The surface this antibody Fv covers is a largely helical patch on a Pim-2-like serine/threonine kinase from stony corals (Scleractinia), where exposed hydrophobic side chains lie among arginines. Nobody has measured binding here: the structures and effects are all computed predictions.

Target: MTPFPGAKIYSAPEALTGNQTVKVDVYSFGVLLCEICIGKLPDPERRTQQVFMVTNRVIRALIRGCLHPDPTARPSMADIIRELEKGV

Starting design: VH: EVQLVESGGGLVQPGGSLRLSCAASGYDEDYYDTNWVRQAPGKGLEWVGRINSGYSFTQYSGKFKGRFTISADTSKNTAYLQMNSLRAEDTAVYYCAREVATEEYDIIVWGQGTLVTVSS VL: DIQMTQSPSSLSASVGDRVTITCRSSQSLGYLFDYYLLEWYQQKPGKAPKLLIYKASSLLSGVPSRFSGSGSGTDFTLTISSLQPEDFATYYCFQFYSDLETFGQGTKVEIK

This is the structural model for those sequences.
């Protein structure tokens, strides 16, 4: 299966070295959520700036958690869903 | 290092208007939240509202509905609090506080405050 | 809006005392993986508030280790393990889990 063009801009850093865990998907979700919130294509070189553009502080914190450099520090998808269902 | 300086406080009559300024230095981001927080003499801290300068998005405590307006001028790295129809109970020290982005957690830097006295 | 209620409103204590201040929210603050969007501030007369604790329990760099924060859900605690002369101040909890950010009403810690 051929990856999409541009899929790399959503990829967790460890995925680029072949380390594939469920936490790679959490990272990609965080990038996508940030894009949805700010209406701008992800730019890996401006990640901190783009995350800071998210005005809802709870969503911003959620995105930061998803984007944590250490995969073990990232939330589970269950935790993410639970937080989003609270309406924040 | 980010530093904030409030200005524009002073004595004003009831029903009057006043514009406070919050000038920032040492900060180069175009998108940031600036909060206004006030404290009446002998009382606690009270959140007034915030603005995200990049989007001009604002949010206010319901207590100040329609009387206070927060704005920003990114070219001057300055946020403003326009206060109209002032009342004696608006007498307070007004602080601005700004988020400073970090990788893990945004911290808040405070100015030193500016006193507004509403008195006949 | 999320209301924050501090207890006690004031207390008198001596140098060396252990001091505990509680903060209760009107609804559960969201648990974001390992932390809450809750802060503790110290304020002395004529000065701006000073951040002590962030994420409910993380000690800001440069703040003495006698300060600690704990709690979850609706109940949060600031503890000073051995009160010092410079700790006589008013303490505030602050939540920004909701878009309508709120402070507790404050707890004044006075010399006994």
């Amino acid at each position: 299966m051929t990856p999409f063009p541009g899929a790399k801009i959503y990829s967790a850093p460890e995925a680029l070295t072949g380390n594939q865990t469920v936490k790679v998907d959490v990272y990609s979700f965080g990038v996508l959520l940030c894009e949805i919130c700010i209406g701008k294509l992800p730019d890996p070189e401006r990640r901190t700036q783009q995350v800071f553009m998210v005005t809802n502080r709870v969503i911003r914190a959620l995105i930061r958690g998803c984007l944590h450099p250490d995969p073990t520090a990232r939330p589970s998808m269950a935790d993410i869903i639970r937080e989003l269902e609270k309406g924040v | 290092e980010v530093q904030l300086v409030e200005s524009g406080g002073g004595l004003v009559q009831p029903g009057g208007s006043l514009r406070l300024s919050c000038a920032a230095s040492g900060y180069d981001e175009d998108y940031y939240d600036t909060n206004w927080v006030r404290q009446a003499p002998g009382k606690g801290l009270e959140w007034v509202g915030r603005i995200n300068s990049g989007y001009s998005f604002t949010q206010y405590s319901g207590k100040f509905k329609g009387r206070f307006t927060i704005s920003a001028d990114t070219s001057k790295n300055t946020a403003y609090l326009q206060m109209n129809s002032l009342r004696a109970e608006d007498t307070a020290v007004y602080y601005c506080a700004r988020e400073v982005a970090t990788e893990e957690y945004d911290i808040i830097v405070w100015g030193q405050g500016t006193l507004v006295t509403v008195s006949s | 809006d999320i209301q924050m209620t501090q207890s006690p409103s004031s207390l008198s204590a001596s140098v060396g005392d252990r001091v505990t201040i509680t903060c209760r929210s009107s609804q559960s603050l969201g648990y974001l993986f390992d932390y809450y969007l809750l802060e503790w501030y110290q304020q002395k007369p004529g000065k701006a508030p000073k951040l002590l604790i962030y994420k409910a329990s993380s000690l800001l760099s440069g703040v003495p280790s006698r300060f600690s924060g704990s709690g979850s859900g609706t109940d949060f605690t600031l503890t000073i393990s051995s009160l010092q002369p410079e700790d006589f101040a008013t303490y505030y909890c602050f939540q920004f889990y909701s878009d309508l950010e709120t402070f507790g009403q404050g707890t004044k810690v006075e010399i006994k």

Numbering runs sequentially along each chain, not by an antibody scheme. Residues marked heavy or light are the binder's; all others are the target's. Initially, the heavy chain covers Phe52, Met53 and Thr55 and pairs acids with Arg57, Arg60 and Arg64, while the light chain reaches Val58, Leu62 and Glu83. Each mutant is made from, and compared with, the best design so far, called the template.

Q: Would you expect heavy Y32R + heavy E99Q + light Y97W to destabilise the complex?

A: Yes, it is predicted to be less stable. In the template, heavy Tyr32 rests on Phe52, light Tyr97 on Val58, and heavy Glu99 pairs with Arg57 and Arg60. The mutant cannot be placed reliably, but removing an acid and adding a base plausibly suits these arginines poorly.

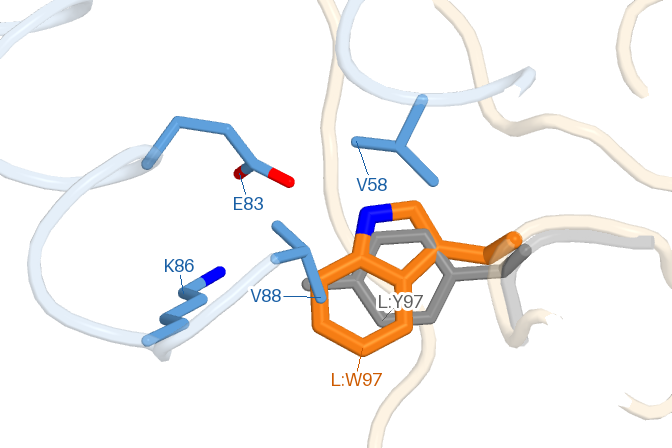
Light Y97W overlaid on the template's pose near Val58, Glu83 and Lys86, with the old side chain gray, the new orange and the target blue. Dashes in these pictures mark polar contacts in a single prediction; the description keeps to bonds found in a majority of the models.

Q: Does heavy N35E + light Y31E + light F96A leave binding unchanged?

A: Yes, predicted binding is about the same. Light Glu31 hydrogen-bonds to the backbone of Lys86, which the tyrosine only grazed. Light Ala96 still meets Arg57, and heavy position 35 remains marginal. Arg57 trades heavy Asp33 for light Glu39 as a salt-bridge partner, perhaps an even exchange.

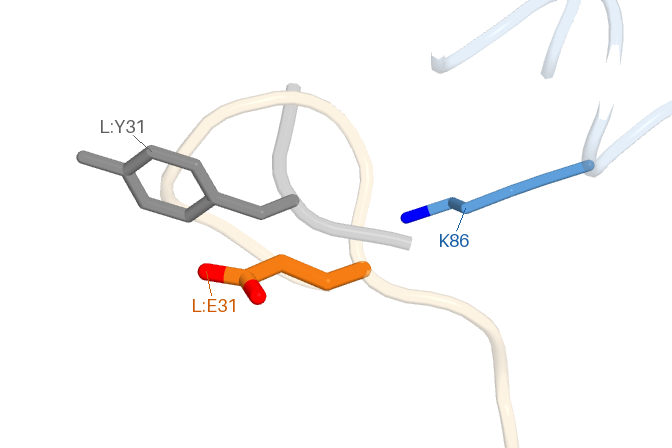
Light Y31E beside Lys86.

Q: Does heavy Y27S + heavy E104Q + light F33Y weaken binding?

A: No, modelled binding looks unaffected. Only light Phe33 had substantial contacts, with Leu62, Pro75 and Asp79. The mutant's pose is too uncertain to say what replaces them.

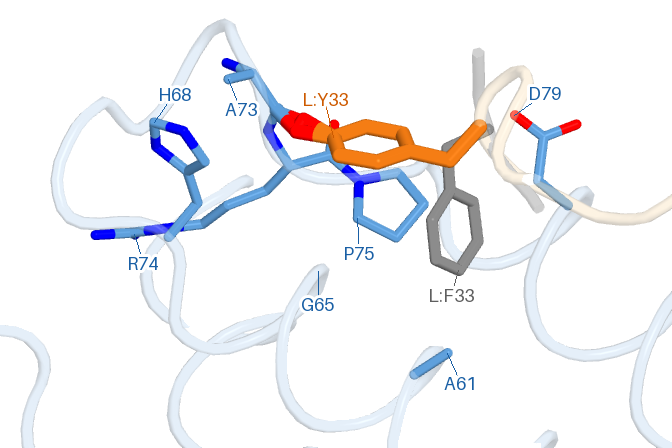
Light F33Y near Ala61, Pro75 and Asp79.

Q: Hypothetically, would heavy G54Y + heavy A101M + light G30N make binding worse or better?

A: Better, by prediction, and this becomes the template. Heavy Tyr54 packs against Met53, where glycine offered nothing, and heavy Met101 extends alanine's Phe52 contact to Thr48. Light position 30 gives up a faint touch on Lys86. The binder shifts: heavy Tyr105 hydrogen-bonds to Arg57, and heavy Asp33 loses both salt bridges. Added nonpolar packing may drive the gain, though no replacement is tested alone.

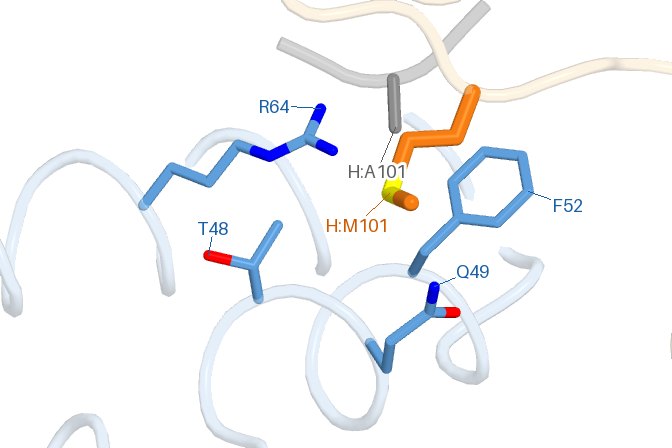
Heavy A101M beside Thr48 and Phe52.

Q: Assume heavy Y31V + heavy Y105V + light Y97R is introduced. Is binding predicted to drop?

A: No, it is predicted to stay level. The valines loosen the heavy chain's hold on Met53 and remove the Arg57 hydrogen bond. Light Arg97 replaces hydrogen bonds to Glu83 and Lys86 with a Glu83 salt bridge, which may compensate despite the like charge of Lys86.

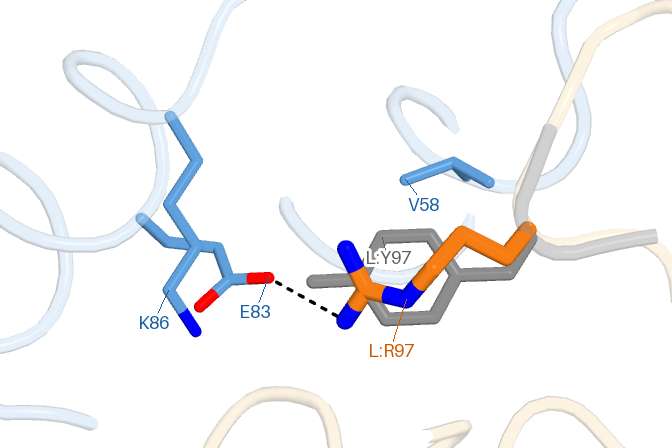
Light Y97R near Val58, Glu83 and Lys86.

Q: If heavy Y31W + heavy Y55V + light L32K were the only difference from the template, would binding remain the same?

A: No, it would be expected to decrease. Heavy Trp31 loses Met53. Heavy Val55 touches Met53 but lacks tyrosine's backbone hydrogen bond there and its packing on Ile38 and Thr55. Light Leu32 lay against Pro75, Asp79 and Glu83; lysine instead sits near Arg82, probably repelled. The pose also moves.

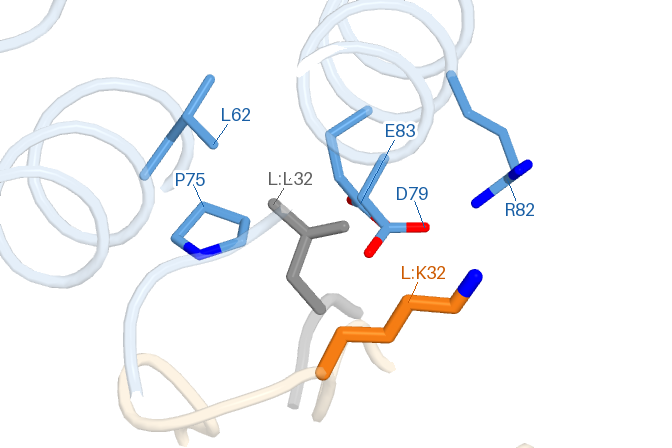
Light L32K near Asp79, Arg82 and Glu83.

Q: Is light Y31M + light E39D + light F96W likely to destabilise the complex?

A: No, stability likely stays the same. Light Met31 keeps only Val58 from tyrosine's broad footprint, and the shorter light Asp39 no longer reaches Arg57. New bonds to Arg57, a backbone hydrogen bond from light Trp96 and a salt bridge from heavy Asp33, may offset this.

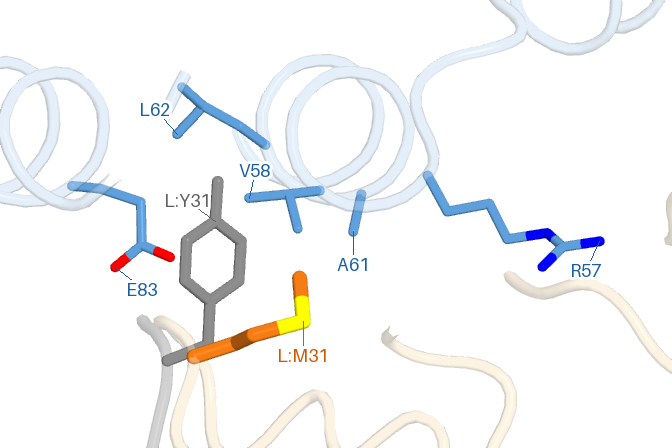
Light Y31M near Val58, Ala61 and Leu62.

Q: Does heavy D106L + light L32E leave binding unchanged?

A: No, predicted binding falls sharply, and no dependable pose emerges. Leucine cannot reproduce heavy Asp106's salt bridges to Arg60 and Arg64, and light Glu32 would put an acid beside Asp79 and Glu83. Either could be responsible.

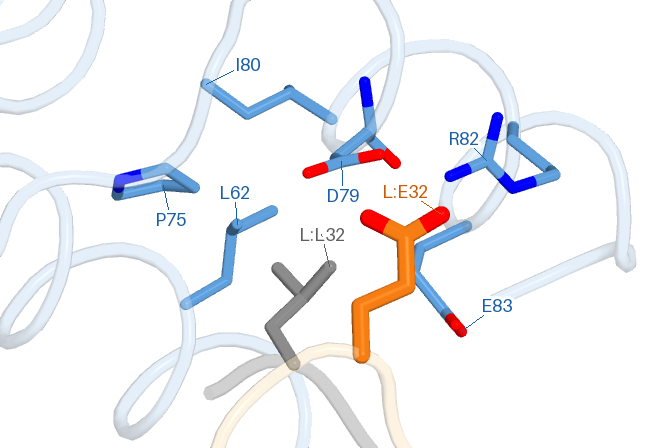
Light L32E overlaid on the template's pose near Pro75, Asp79 and Glu83.

Q: Does heavy V100T + light L37A weaken binding?

A: No, it is predicted to strengthen it, and both replacements enter the template. Heavy position 100 only brushes Phe52 either way. Light Ala37 largely withdraws from Val58, while light Phe96 gains that contact and light Asn30 forms a backbone hydrogen bond with Lys86. The smaller residue may let its neighbours settle, although light Tyr31 loses some contacts.

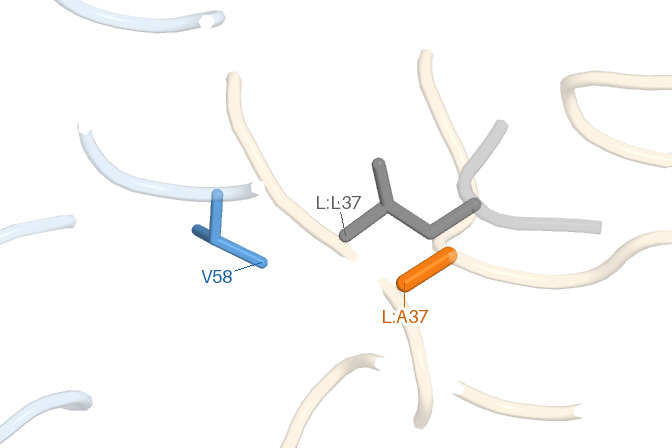
Light L37A beside Val58.

Q: Would heavy Y55T + light L29I make this a worse binder or a better one?

A: Worse, the prediction says. Light position 29 stays off the target. Heavy Thr55 touches Met53 but gives up tyrosine's backbone hydrogen bond and its packing on Ile38 and Thr55. As in the valine mutant, the pose shifts, breaking the heavy Tyr105–Arg57 and heavy Asp106–Arg60 links. The ring may help hold this template in place.

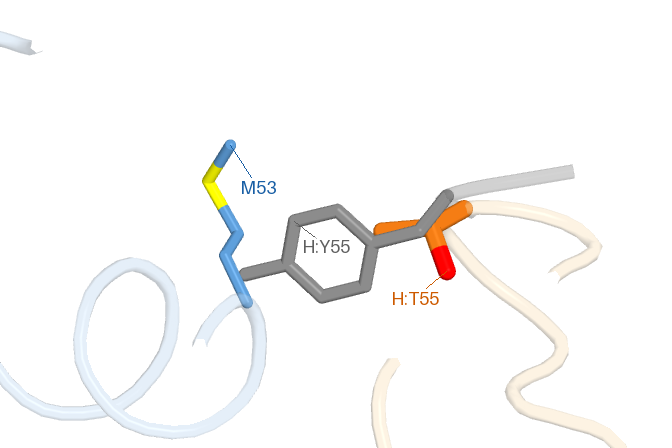
Heavy Y55T beside Met53, with the old binder overlaid on the new pose.

Q: Suppose we introduce heavy T100V + light Y31L + light F96Y. Is binding predicted to drop?

A: Yes, it is. Heavy Val100 grazes Phe52, as threonine did. Light Leu31 keeps Val58 but loses Ala61, and light Tyr96 keeps Arg57 but loses Val58. Light Asn30's hydrogen bond also goes, so several small losses may add up.

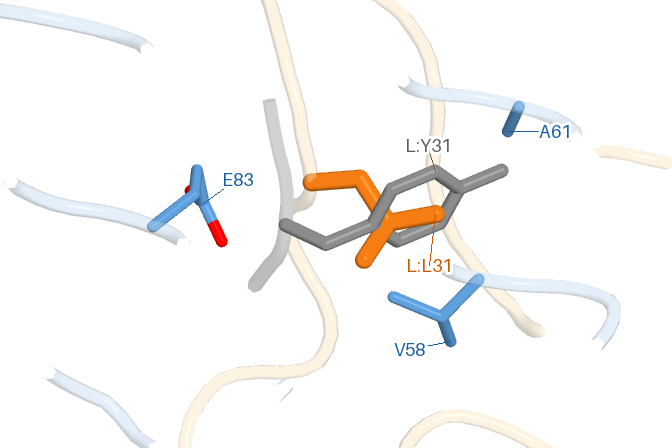
Light Y31L near Val58, Ala61 and Glu83.

Q: With heavy Y31D + heavy D33I + heavy Y55T as the only difference, would binding remain the same?

A: No, computed binding increases, giving a new template. Heavy Asp31 mostly releases Met53, but heavy Ile33 takes over that packing, where aspartate had merely grazed Thr55. Heavy Thr55 now keeps the Ile38 contact, and heavy Asn52 hydrogen-bonds to Thr55 and the Met53 backbone. Y55T also appeared in a weaker mutant, so its effect seems to depend on its neighbours.

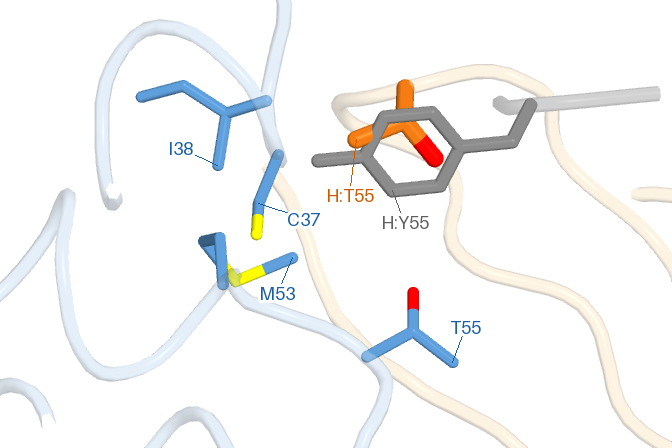
Heavy Y55T near Ile38, Met53 and Thr55.

Q: Would you expect heavy E29Y + light D34G to destabilise the complex?

A: Yes, it is predicted to be much less stable. Neither original residue contacts the target steadily, and heavy Tyr29 only skims Gln49. Heavy Tyr54 loses Ile38, but other contacts appear, so the interface does not explain the fall. Glycine might loosen the light-chain loop.

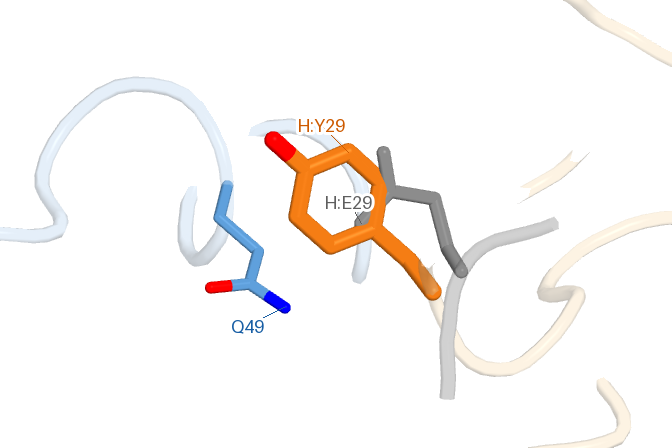
Heavy E29Y beside Gln49.

Q: Does heavy Y32T + light Y31N + light E39Y leave binding unchanged?

A: No, modelled binding goes far down. Heavy position 32 loses a faint Met53 contact, light Asn31 gives up packing on Val58 and Ala61, and light Tyr39 cannot form the Arg57 salt bridge. Nearby contacts with Val58 and Leu62 also vanish. Earlier mutants tolerated changes at light 31 and 39, so the combined loss of packing may matter most.

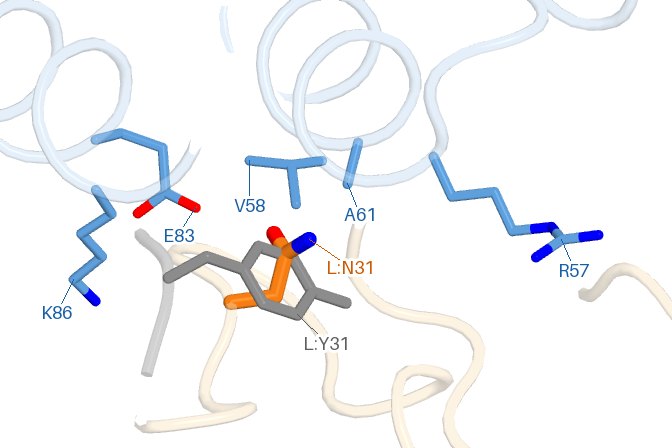
Light Y31N near Val58, Ala61 and Glu83.

Q: Does heavy N52S + heavy Y105N + light F96L weaken binding?

A: Yes, in the prediction it does. Heavy Ser52 loses asparagine's hydrogen bonds to Met53 and Thr55, and heavy Asn105 loses tyrosine's to Arg57. Light Leu96 retains Arg57 but not Val58. All three are shorter, and probably lack the reach.

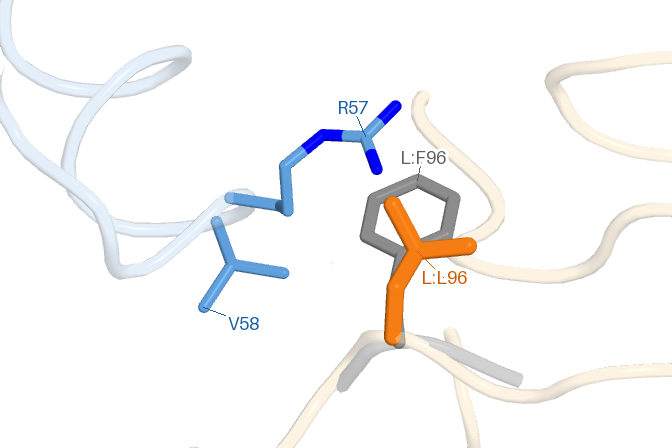
Light F96L beside Arg57 and Val58.

Q: Hypothetically, would heavy E29Y + heavy T34N + heavy I108M make binding worse or better?

A: Better, as computed, and all three are kept. Heavy Tyr29 packs against Gln49, a contact glutamate lacked. Heavy position 34 stays off the target, and heavy 108 still just brushes Arg57. The new packing may help, but E29Y also appeared in a much weaker mutant and cannot take sole credit.

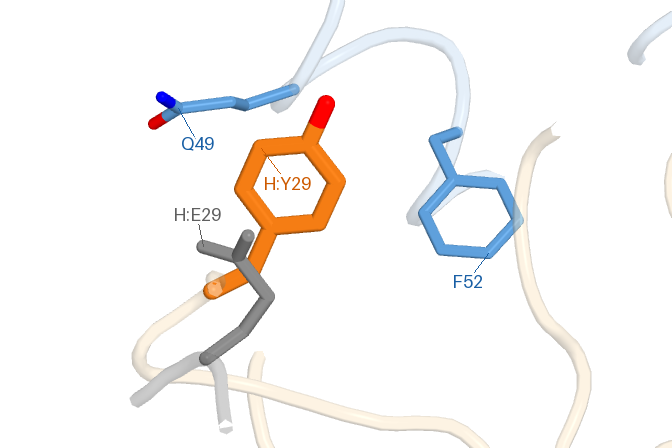
Heavy E29Y near Gln49 and Phe52.

This last template is the best design overall, with a confidently modelled interface and far better predicted binding than the start. It carries heavy E29Y + Y31D + D33I + T34N + G54Y + Y55T + V100T + A101M + I108M and light G30N + L37A.

Final design: VH: EVQLVESGGGLVQPGGSLRLSCAASGYDYDDYINNWVRQAPGKGLEWVGRINSYTSFTQYSGKFKGRFTISADTSKNTAYLQMNSLRAEDTAVYYCARETMTEEYDIMVWGQGTLVTVSS VL: DIQMTQSPSSLSASVGDRVTITCRSSQSLNYLFDYYALEWYQQKPGKAPKLLIYKASSLLSGVPSRFSGSGSGTDFTLTISSLQPEDFATYYCFQFYSDLETFGQGTKVEIK

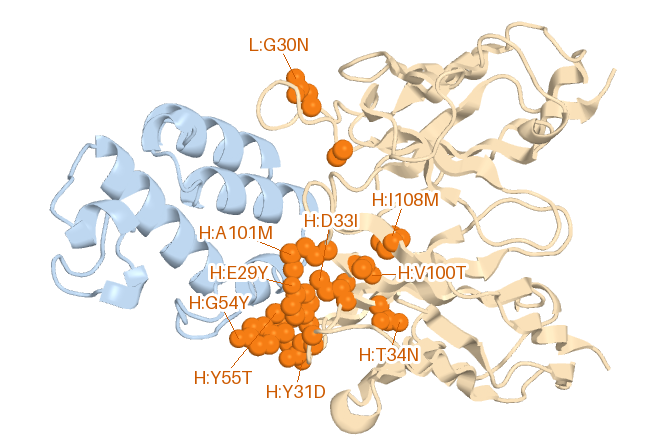
The final complex, target pale blue and binder pale orange, with side chains that differ from the start as orange spheres.

So what does this target want? Although the replacements always came in groups, the predictions favor nonpolar or aromatic side chains around Phe52 and Met53, supplied by heavy Ile33, Tyr54 and Met101, with heavy Asn52 hydrogen-bonding alongside. They favor acids facing the arginines: heavy Glu99 and Asp106 at Arg60, the latter also at Arg64, and light Glu39 at Arg57. Over Val58 and Leu62, they favor packing by light Tyr31, Leu32 and Phe96, with a small residue at light 37. They argue against neutralising those heavy-chain acids, putting either charge at light 32, shortening heavy Asn52, or stripping several contacts from the Val58 patch at once.